Tuning an antibody against a Chitinophaga response regulator

A glutamate on a target loop, surrounded by antibody side chains, is the most distinctive residue of this site. The target is a response regulator transcription factor from Chitinophaga, possibly just one domain, and the binder is an antibody Fv. All structures and outcomes here are computed predictions, not assay results.

Target: MKRILVIEDDLLMIHVVELIIQKEGHHADLAYNGKEAAMLLGTYDYDLVIADLKLPFPYLDDLSAQLRNQRARRPMPVILVLPAYFVMDSISSWFGMEAEEIIIRPFSPVELTSKIQALLN

Starting antibody: VH: EVQLVQSGAEVKKPGASVKVSCKASGYPFFLYYMHWVRQAPGQGLEWMGRILAIDGKTNYAQKFQGRVTMTRDTSISTAYMELSRLRSDDTAVYYCARSRLFYWGQGTLVTVSS VL: QSVLTQPPSVSEAPRQRVTISCSGSSSDMDGKSIHWYQQLPGKAPKLLIYYGDRRRAGVSDRFSGSKSGTSASLAISGLQSEDEADYYCAALDDIRGTVVFGGGTKLTVL

Predicted complex (target, then binder):
Amino acid sequence: MKRILVIEDDLLMIHVVELIIQKEGHHADLAYNGKEAAMLLGTYDYDLVIADLKLPFPYLDDLSAQLRNQRARRPMPVILVLPAYFVMDSISSWFGMEAEEIIIRPFSPVELTSKIQALLN
Amino acid sequence: EVQLVQSGAEVKKPGASVKVSCKASGYPFFLYYMHWVRQAPGQGLEWMGRILAIDGKTNYAQKFQGRVTMTRDTSISTAYMELSRLRSDDTAVYYCARSRLFYWGQGTLVTVSS
Amino acid sequence: QSVLTQPPSVSEAPRQRVTISCSGSSSDMDGKSIHWYQQLPGKAPKLLIYYGDRRRAGVSDRFSGSKSGTSASLAISGLQSEDEADYYCAALDDIRGTVVFGGGTKLTVL
Repeated sequence: MKRILVIEDDLLMIHVVELIIQKEGHHADLAYNGKEAAMLLGTYDYDLVIADLKLPFPYLDDLSAQLRNQRARRPMPVILVLPAYFVMDSISSWFGMEAEEIIIRPFSPVELTSKIQALLN
Repeated sequence: EVQLVQSGAEVKKPGASVKVSCKASGYPFFLYYMHWVRQAPGQGLEWMGRILAIDGKTNYAQKFQGRVTMTRDTSISTAYMELSRLRSDDTAVYYCARSRLFYWGQGTLVTVSS
Repeated sequence: QSVLTQPPSVSEAPRQRVTISCSGSSSDMDGKSIHWYQQLPGKAPKLLIYYGDRRRAGVSDRFSGSKSGTSASLAISGLQSEDEADYYCAALDDIRGTVVFGGGTKLTVL
């Protein structure tokens, strides 16, 4: 059993992702915004982070910096979830971190499941 | 299935340049970094740099700064590495590898000889 | 440019266990993602272990990794002749976006 942080502000989507994680036999902590994500990252060590990048700037910059610092202390893979359309300048700090996998919305449960399996075994 | 297919072997003279290609398939090419790593005969692996496909931003190892140029063409999902002012000690197999070096190309032998 | 320290060669009998070490300065190792690669003769490197101890999908459970401080280890149990290869560690710097490889270790199965 692994511990996964899900950062997503859409109430339906976050629980769909939680169900996918639970079906794979893992534990999900849910953060609905950057402030909750920062608190959870400061409290627990995670084996995987799934971060939806539609959150408002500058929360994305603060969160990317904190996540980068967490990876430097205890490495873990990151899956980025991107909207179909995005402005590069608004998320450029996240590409500096070199995520392991990236998913563009919309995505299927099968696609997310396969990326989780590839990263967590 | 992620695949990275590199261009064929090259023979060059000292002072020339070489441009190696790496064609990607099986993933959204524009979202990922491509790394370049070389290996001289009988030697270890040596990181040369990386390029982010979407914006072309690069990070080069200090040893290659000024001689290496990494580019890409997102319309054909292909990354390129060009090394200029070649010397005999640049003889090596050159590899491309996707983000976090999880997937590797087959390698391209570049021989520099007079 | 730094290079992580690995023994140049190791050897062991079939069905035995071997470990390959990887070490460096704190600046080369602290806070870095440590990966291990197998390179068969004439082939591209193949990722075995990432983040110190995570086995890539499809890699035999005979391979395991660990990291402590400025040192990391790859262990191979139940040695087989097809394990004869060169093995490399790599340290990935998430902040600078750089990679440092070890010098490589040639494994011989006697």

Numbering is sequential along each chain. Antibody residues are marked heavy-chain or light-chain; unmarked residues, such as that glutamate, Glu98, are the target's. Each trial alters the template, the best design so far.

Problem 1. Heavy-chain Ser99 in CDR-H3 touches Glu98, and light-chain Arg54 in CDR-L2 forms a salt bridge with Asp47. What do heavy-chain p.Ser99Lys and light-chain p.Arg54Tyr do?

Solution. The variant is a poorer predicted binder, with no reliable placement. Crowding by the lysine or loss of the salt bridge may be responsible.

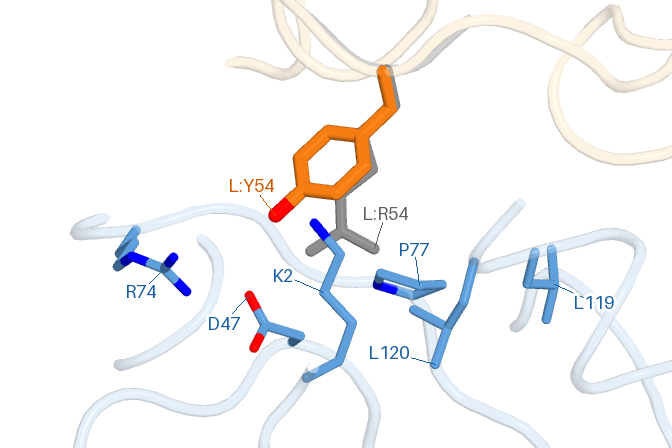
Light-chain p.Arg54Tyr, laid onto the earlier pose near Asp47 and Pro77, with the old side chain gray, the new orange and target residues blue. In every panel, a dashed line is a polar contact in that particular model; the text counts only contacts that most of the models share.

Problem 2. Heavy-chain Asp55 in CDR-H2 grazes Met88, while light-chain framework residue Tyr50 hydrogen-bonds to the Ala118 and Leu119 backbone. What follows from heavy-chain p.Asp55Leu and light-chain p.Tyr50Phe?

Solution. Binding is more likely, by the model, and both swaps enter the template. The leucine rests against Met88, and the phenylalanine keeps contact with Leu119 without hydrogen bonds. Nonpolar contact may suffice here, though neither swap is isolated.

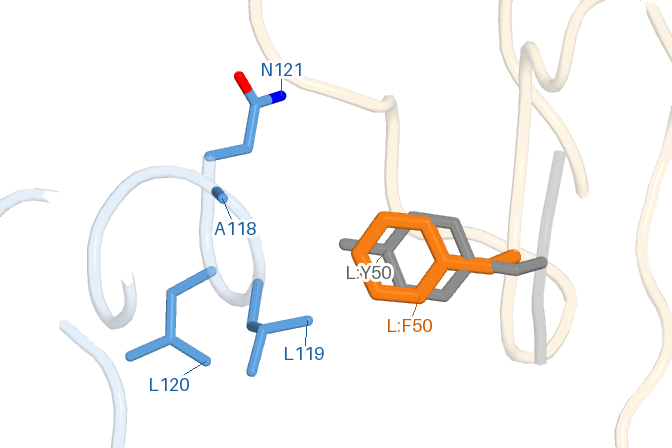
Light-chain p.Tyr50Phe beside Ala118 and Leu119.

Problem 3. Heavy-chain Tyr32 in CDR-H1 hydrogen-bonds to Glu101 and the Ile102 backbone; light-chain Tyr51 in CDR-L2 covers Pro75, Met76, Pro77 and Glu100. How do heavy-chain p.Tyr32Phe and light-chain p.Tyr51Ser fare?

Solution. They give a far poorer predicted binder with an uncertain pose. One swap removes a bonding hydroxyl and the other a broad ring; either could matter.

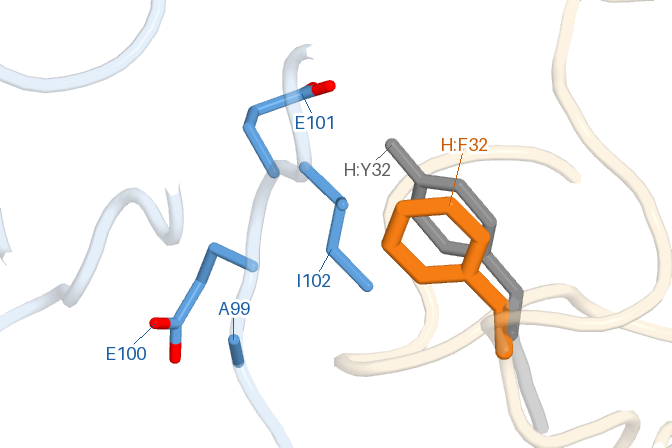
Heavy-chain p.Tyr32Phe, laid onto the earlier pose near Glu101 and Ile102.

Problem 4. Heavy-chain Tyr33 touches Glu98 and hydrogen-bonds to the Phe95 backbone, and light-chain Phe50 touches Leu119. What about heavy-chain p.Tyr33His with light-chain p.Phe50Tyr?

Solution. The model finds binding much less likely. The tyrosine bonds to the Leu119 backbone, but the shorter histidine misses that of Phe95, and heavy-chain Tyr32 loses its bond to Glu101. These losses may outweigh the gain.

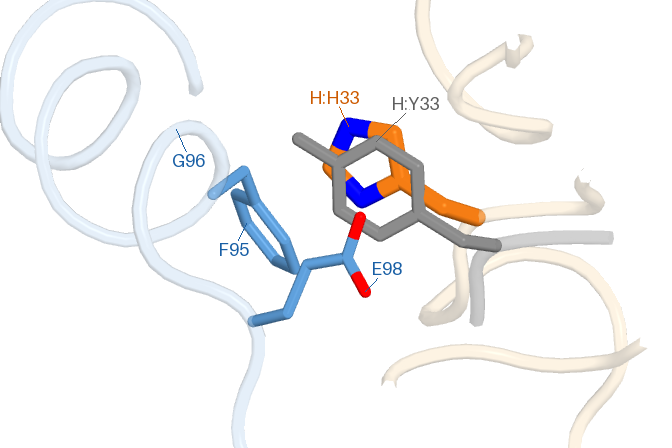
Heavy-chain p.Tyr33His near Phe95 and Glu98.

Problem 5. Heavy-chain Arg100 pairs with Glu100 near the like-charged Arg71; light-chain Tyr51 hydrogen-bonds to Glu100 and the Met76 backbone. What comes of heavy-chain p.Arg100Lys and light-chain p.Tyr51Phe?

Solution. A better predicted binder results, and both swaps are kept. The lysine preserves the salt bridge, while the phenylalanine still covers Pro75, Met76 and Pro77. On this largely nonpolar patch, the ring seems to matter more than its hydroxyl.

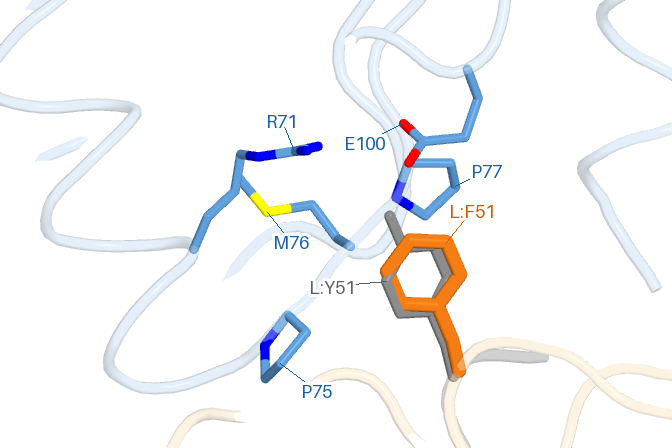
Light-chain p.Tyr51Phe with Pro75, Met76, Pro77 and Glu100.

Problem 6. Heavy-chain Leu31 in CDR-H1 nestles among Leu82, Phe86, Phe95, Ile102 and Ile104. What does p.Leu31Met do there?

Solution. This swap alone makes a much poorer predicted binder. Methionine loses Phe95 and Ile104, suggesting that branched leucine fills this hydrophobic patch better than a slender, flexible chain.

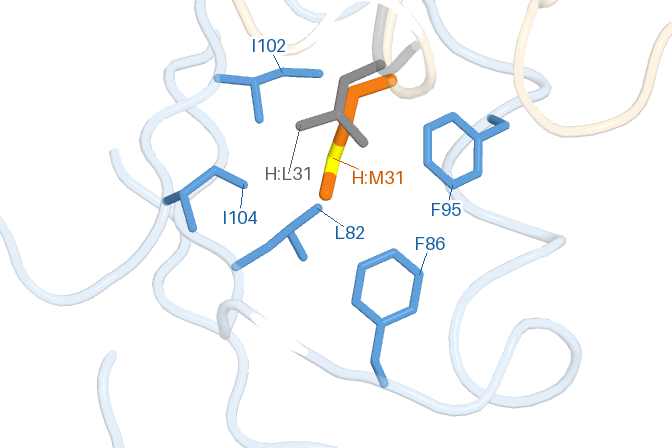
Heavy-chain p.Leu31Met among Leu82, Phe86, Phe95, Ile102 and Ile104.

Problem 7. Light-chain Ser33 in CDR-L1 brushes Pro75, and light-chain Arg54 bonds to Asp47 and the Leu119 backbone. How does the template respond to light-chain p.Ser33Arg and p.Arg54Lys?

Solution. Binding becomes far less likely, by the model, and no dependable pose emerges. Lysine may not reproduce arginine's spread of hydrogen bonds, or the new arginine may be too bulky.

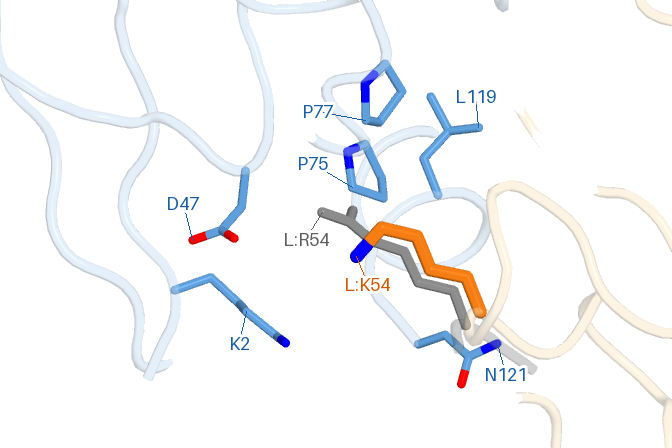
Light-chain p.Arg54Lys near Asp47, Pro77 and Leu119.

Problem 8. Heavy-chain Tyr32 bonds to Glu101 and Ile102, while light-chain Ile95 in CDR-L3 touches Ala72. What happens with heavy-chain p.Tyr32Val and light-chain p.Ile95Phe?

Solution. The pair is a far poorer predicted binder, without a settled pose. Valine lacks tyrosine's reach and hydroxyl, although the larger phenylalanine could also be at fault.

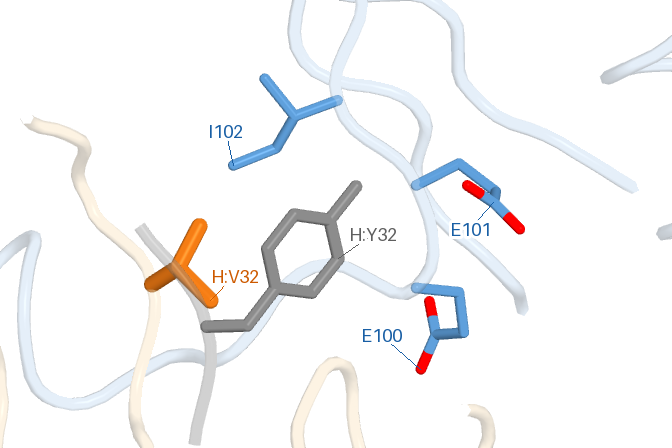
Heavy-chain p.Tyr32Val near Glu101 and Ile102.

Problem 9. Light-chain Arg56 skims Asn121, and light-chain Asp94 in CDR-L3 forms a salt bridge with Arg71. Where do light-chain p.Arg56Asn and p.Asp94Gln lead?

Solution. They lead to a poorer predicted binder. The asparagine makes no lasting contact, while the glutamine touches Arg71 and bonds to its backbone. These contacts do not reveal which swap is costly.

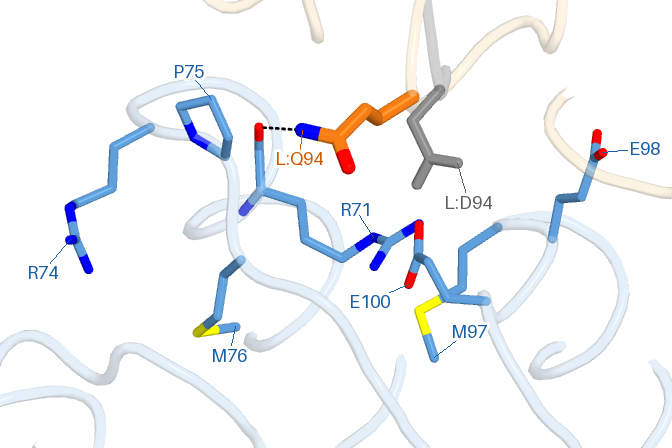
Light-chain p.Asp94Gln near Arg71 and Pro75.

Problem 10. Heavy-chain Phe102 in CDR-H3 touches Glu100 and Leu119; light-chain Ser33 brushes Pro75. What is the effect of heavy-chain p.Phe102Tyr and light-chain p.Ser33Val?

Solution. By the model, the variant is less likely to bind. The tyrosine keeps Glu100 but loses Leu119, and the valine finds no steady partner. Reduced nonpolar contact is a possible cause.

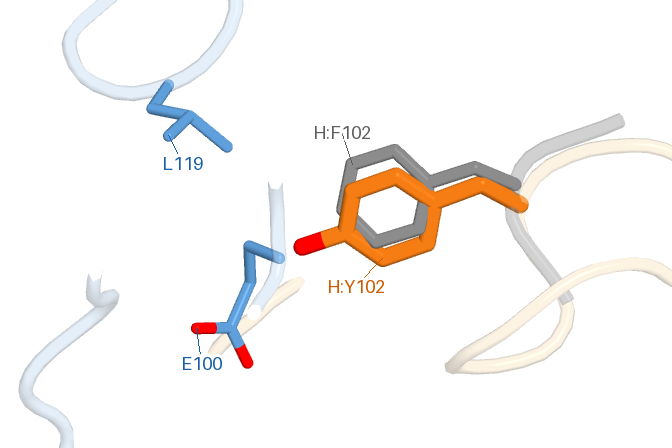
Heavy-chain p.Phe102Tyr with Glu100 and Leu119.

Problem 11. Heavy-chain Arg98 in CDR-H3 forms a salt bridge with Glu101 and bonds to the Glu100 backbone. How does p.Arg98Met fare there?

Solution. It is a much poorer predicted binder. Methionine holds no stable target contact, and heavy-chain Phe102 loses Glu100 and Leu119. This acidic stretch apparently needs the positive partner.

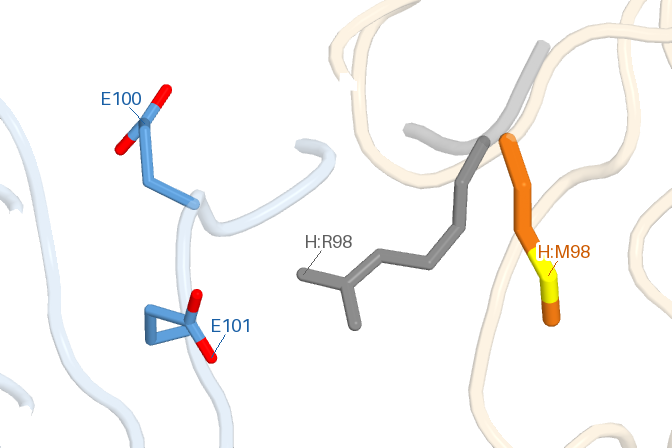
Heavy-chain p.Arg98Met near Glu100 and Glu101.

Problem 12. Light-chain Asp94 pairs with Arg71. What does p.Asp94Leu do there?

Solution. The swap makes binding more likely, by the model, and joins the template. Leucine lies against Arg71 and Pro75. Nonpolar contact with the proline and the arginine's carbon chain may be worth more than the salt bridge, since charges are costly to strip of water.

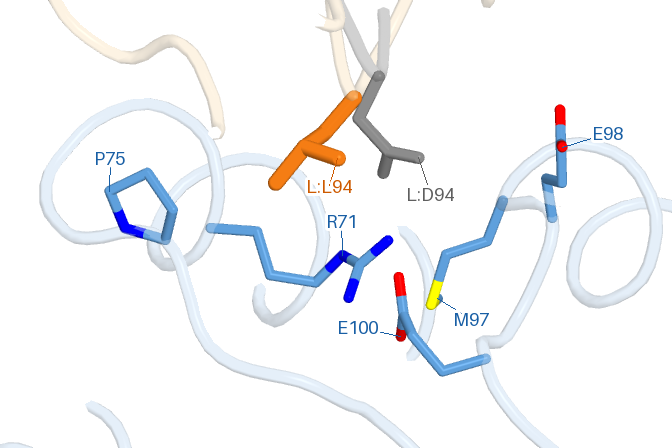
Light-chain p.Asp94Leu with Arg71 and Pro75.

Problem 13. Heavy-chain Leu55 touches Met88, and light-chain Phe51 covers Pro75, Met76, Pro77 and Glu100. What follows from heavy-chain p.Leu55Asn and light-chain p.Phe51Tyr?

Solution. The result is a far poorer predicted binder. The asparagine only grazes Met88, while the tyrosine bonds to Glu100 and light-chain Arg54 regains a salt bridge with Asp47. The contacts do not explain so large a drop.

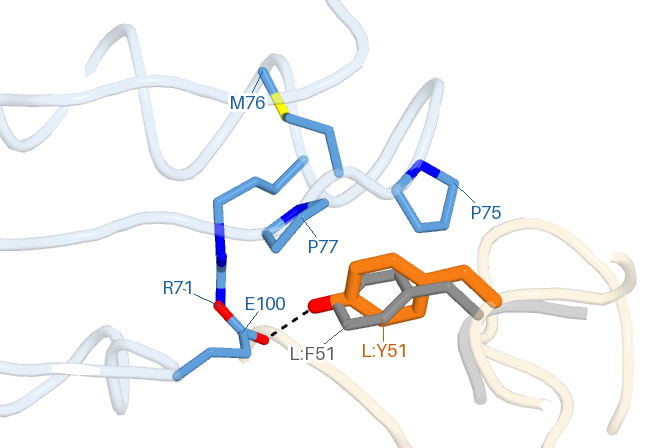
Light-chain p.Phe51Tyr with Pro75, Met76, Pro77 and Glu100.

Problem 14. Heavy-chain Leu52 in CDR-H2 leans on Phe95, and light-chain Leu94 on Arg71 and Pro75. What about heavy-chain p.Leu52Thr with light-chain p.Leu94Asp?

Solution. Modelled binding is much less likely, and the pose is unresolved. Both swaps probably sacrifice hydrophobic contact, and the second undoes an isolated gain.

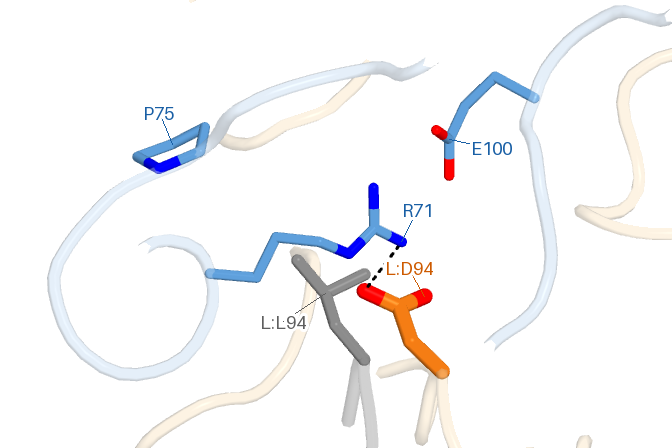
Light-chain p.Leu94Asp near Arg71 and Pro75.

Problem 15. Light-chain Phe50 touches Leu119, and light-chain Ala57 skims Asn121. What do light-chain p.Phe50Tyr and p.Ala57Ser do?

Solution. They yield a far poorer predicted binder that cannot be reliably placed. As in trial 4, the restored hydroxyl may be unwelcome, but again it comes with another swap.

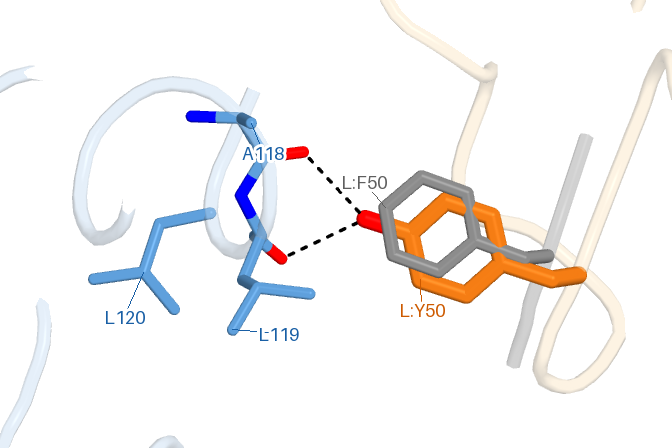
Light-chain p.Phe50Tyr near Ala118 and Leu119.

Problem 16. Heavy-chain Leu55 touches Met88, and heavy-chain Ser99 touches Glu98. What comes of heavy-chain p.Leu55Asp and p.Ser99Thr?

Solution. This is a better predicted binder, and both swaps are kept. The aspartate only brushes Met88, so leucine appears dispensable there. The threonine still touches Glu98; its methyl might steady the loop, but the contacts offer no explanation.

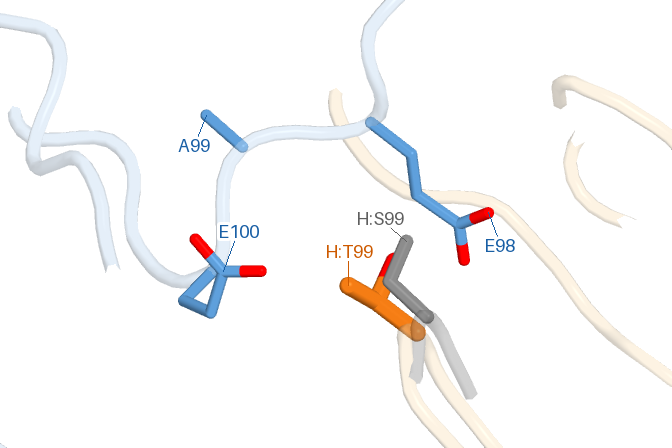
Heavy-chain p.Ser99Thr beside Glu98, Ala99 and Glu100.

The overall best is the trial 16 design, a far better predicted binder than the start, with a confidently modelled interface. It carries heavy-chain p.Ser99Thr and p.Arg100Lys, and light-chain p.Tyr50Phe, p.Tyr51Phe and p.Asp94Leu.

Final antibody: VH: EVQLVQSGAEVKKPGASVKVSCKASGYPFFLYYMHWVRQAPGQGLEWMGRILAIDGKTNYAQKFQGRVTMTRDTSISTAYMELSRLRSDDTAVYYCARTKLFYWGQGTLVTVSS VL: QSVLTQPPSVSEAPRQRVTISCSGSSSDMDGKSIHWYQQLPGKAPKLLIFFGDRRRAGVSDRFSGSKSGTSASLAISGLQSEDEADYYCAALDLIRGTVVFGGGTKLTVL

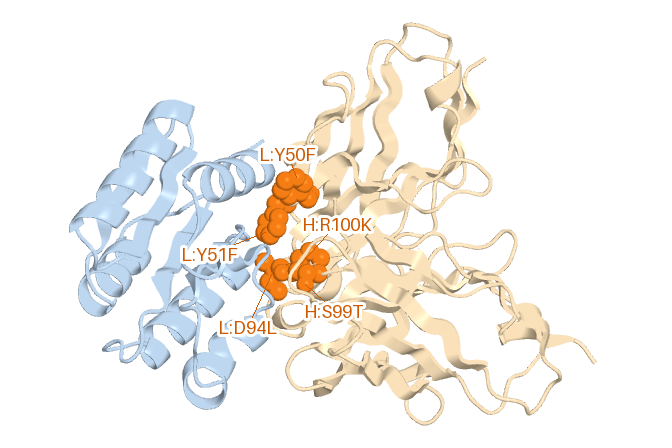
The final complex, with the target pale blue, the binder pale orange and side chains that differ from the start as orange spheres.

The predictions favor positive and hydrogen-bonding partners for the target's acidic center: heavy-chain Arg98 and Tyr32 for Glu101, heavy-chain Lys100 for Glu100, and the unvaried heavy-chain His35 and Arg50 for Glu98. Around it they favor nonpolar side chains: heavy-chain Leu31 in the Phe86 and Ile102 patch, heavy-chain Leu52 at Phe95, light-chain Leu94 and Phe51 by Pro75, and light-chain Phe50 and heavy-chain Phe102 at Leu119.

Single swaps argue against methionine at heavy-chain 31 or 98 and aspartate at light-chain 94. Paired swaps argue more tentatively against replacing heavy-chain Tyr32, heavy-chain Tyr33 or light-chain Arg54, placing lysine at heavy-chain 99, or adding hydroxyls to those phenylalanines.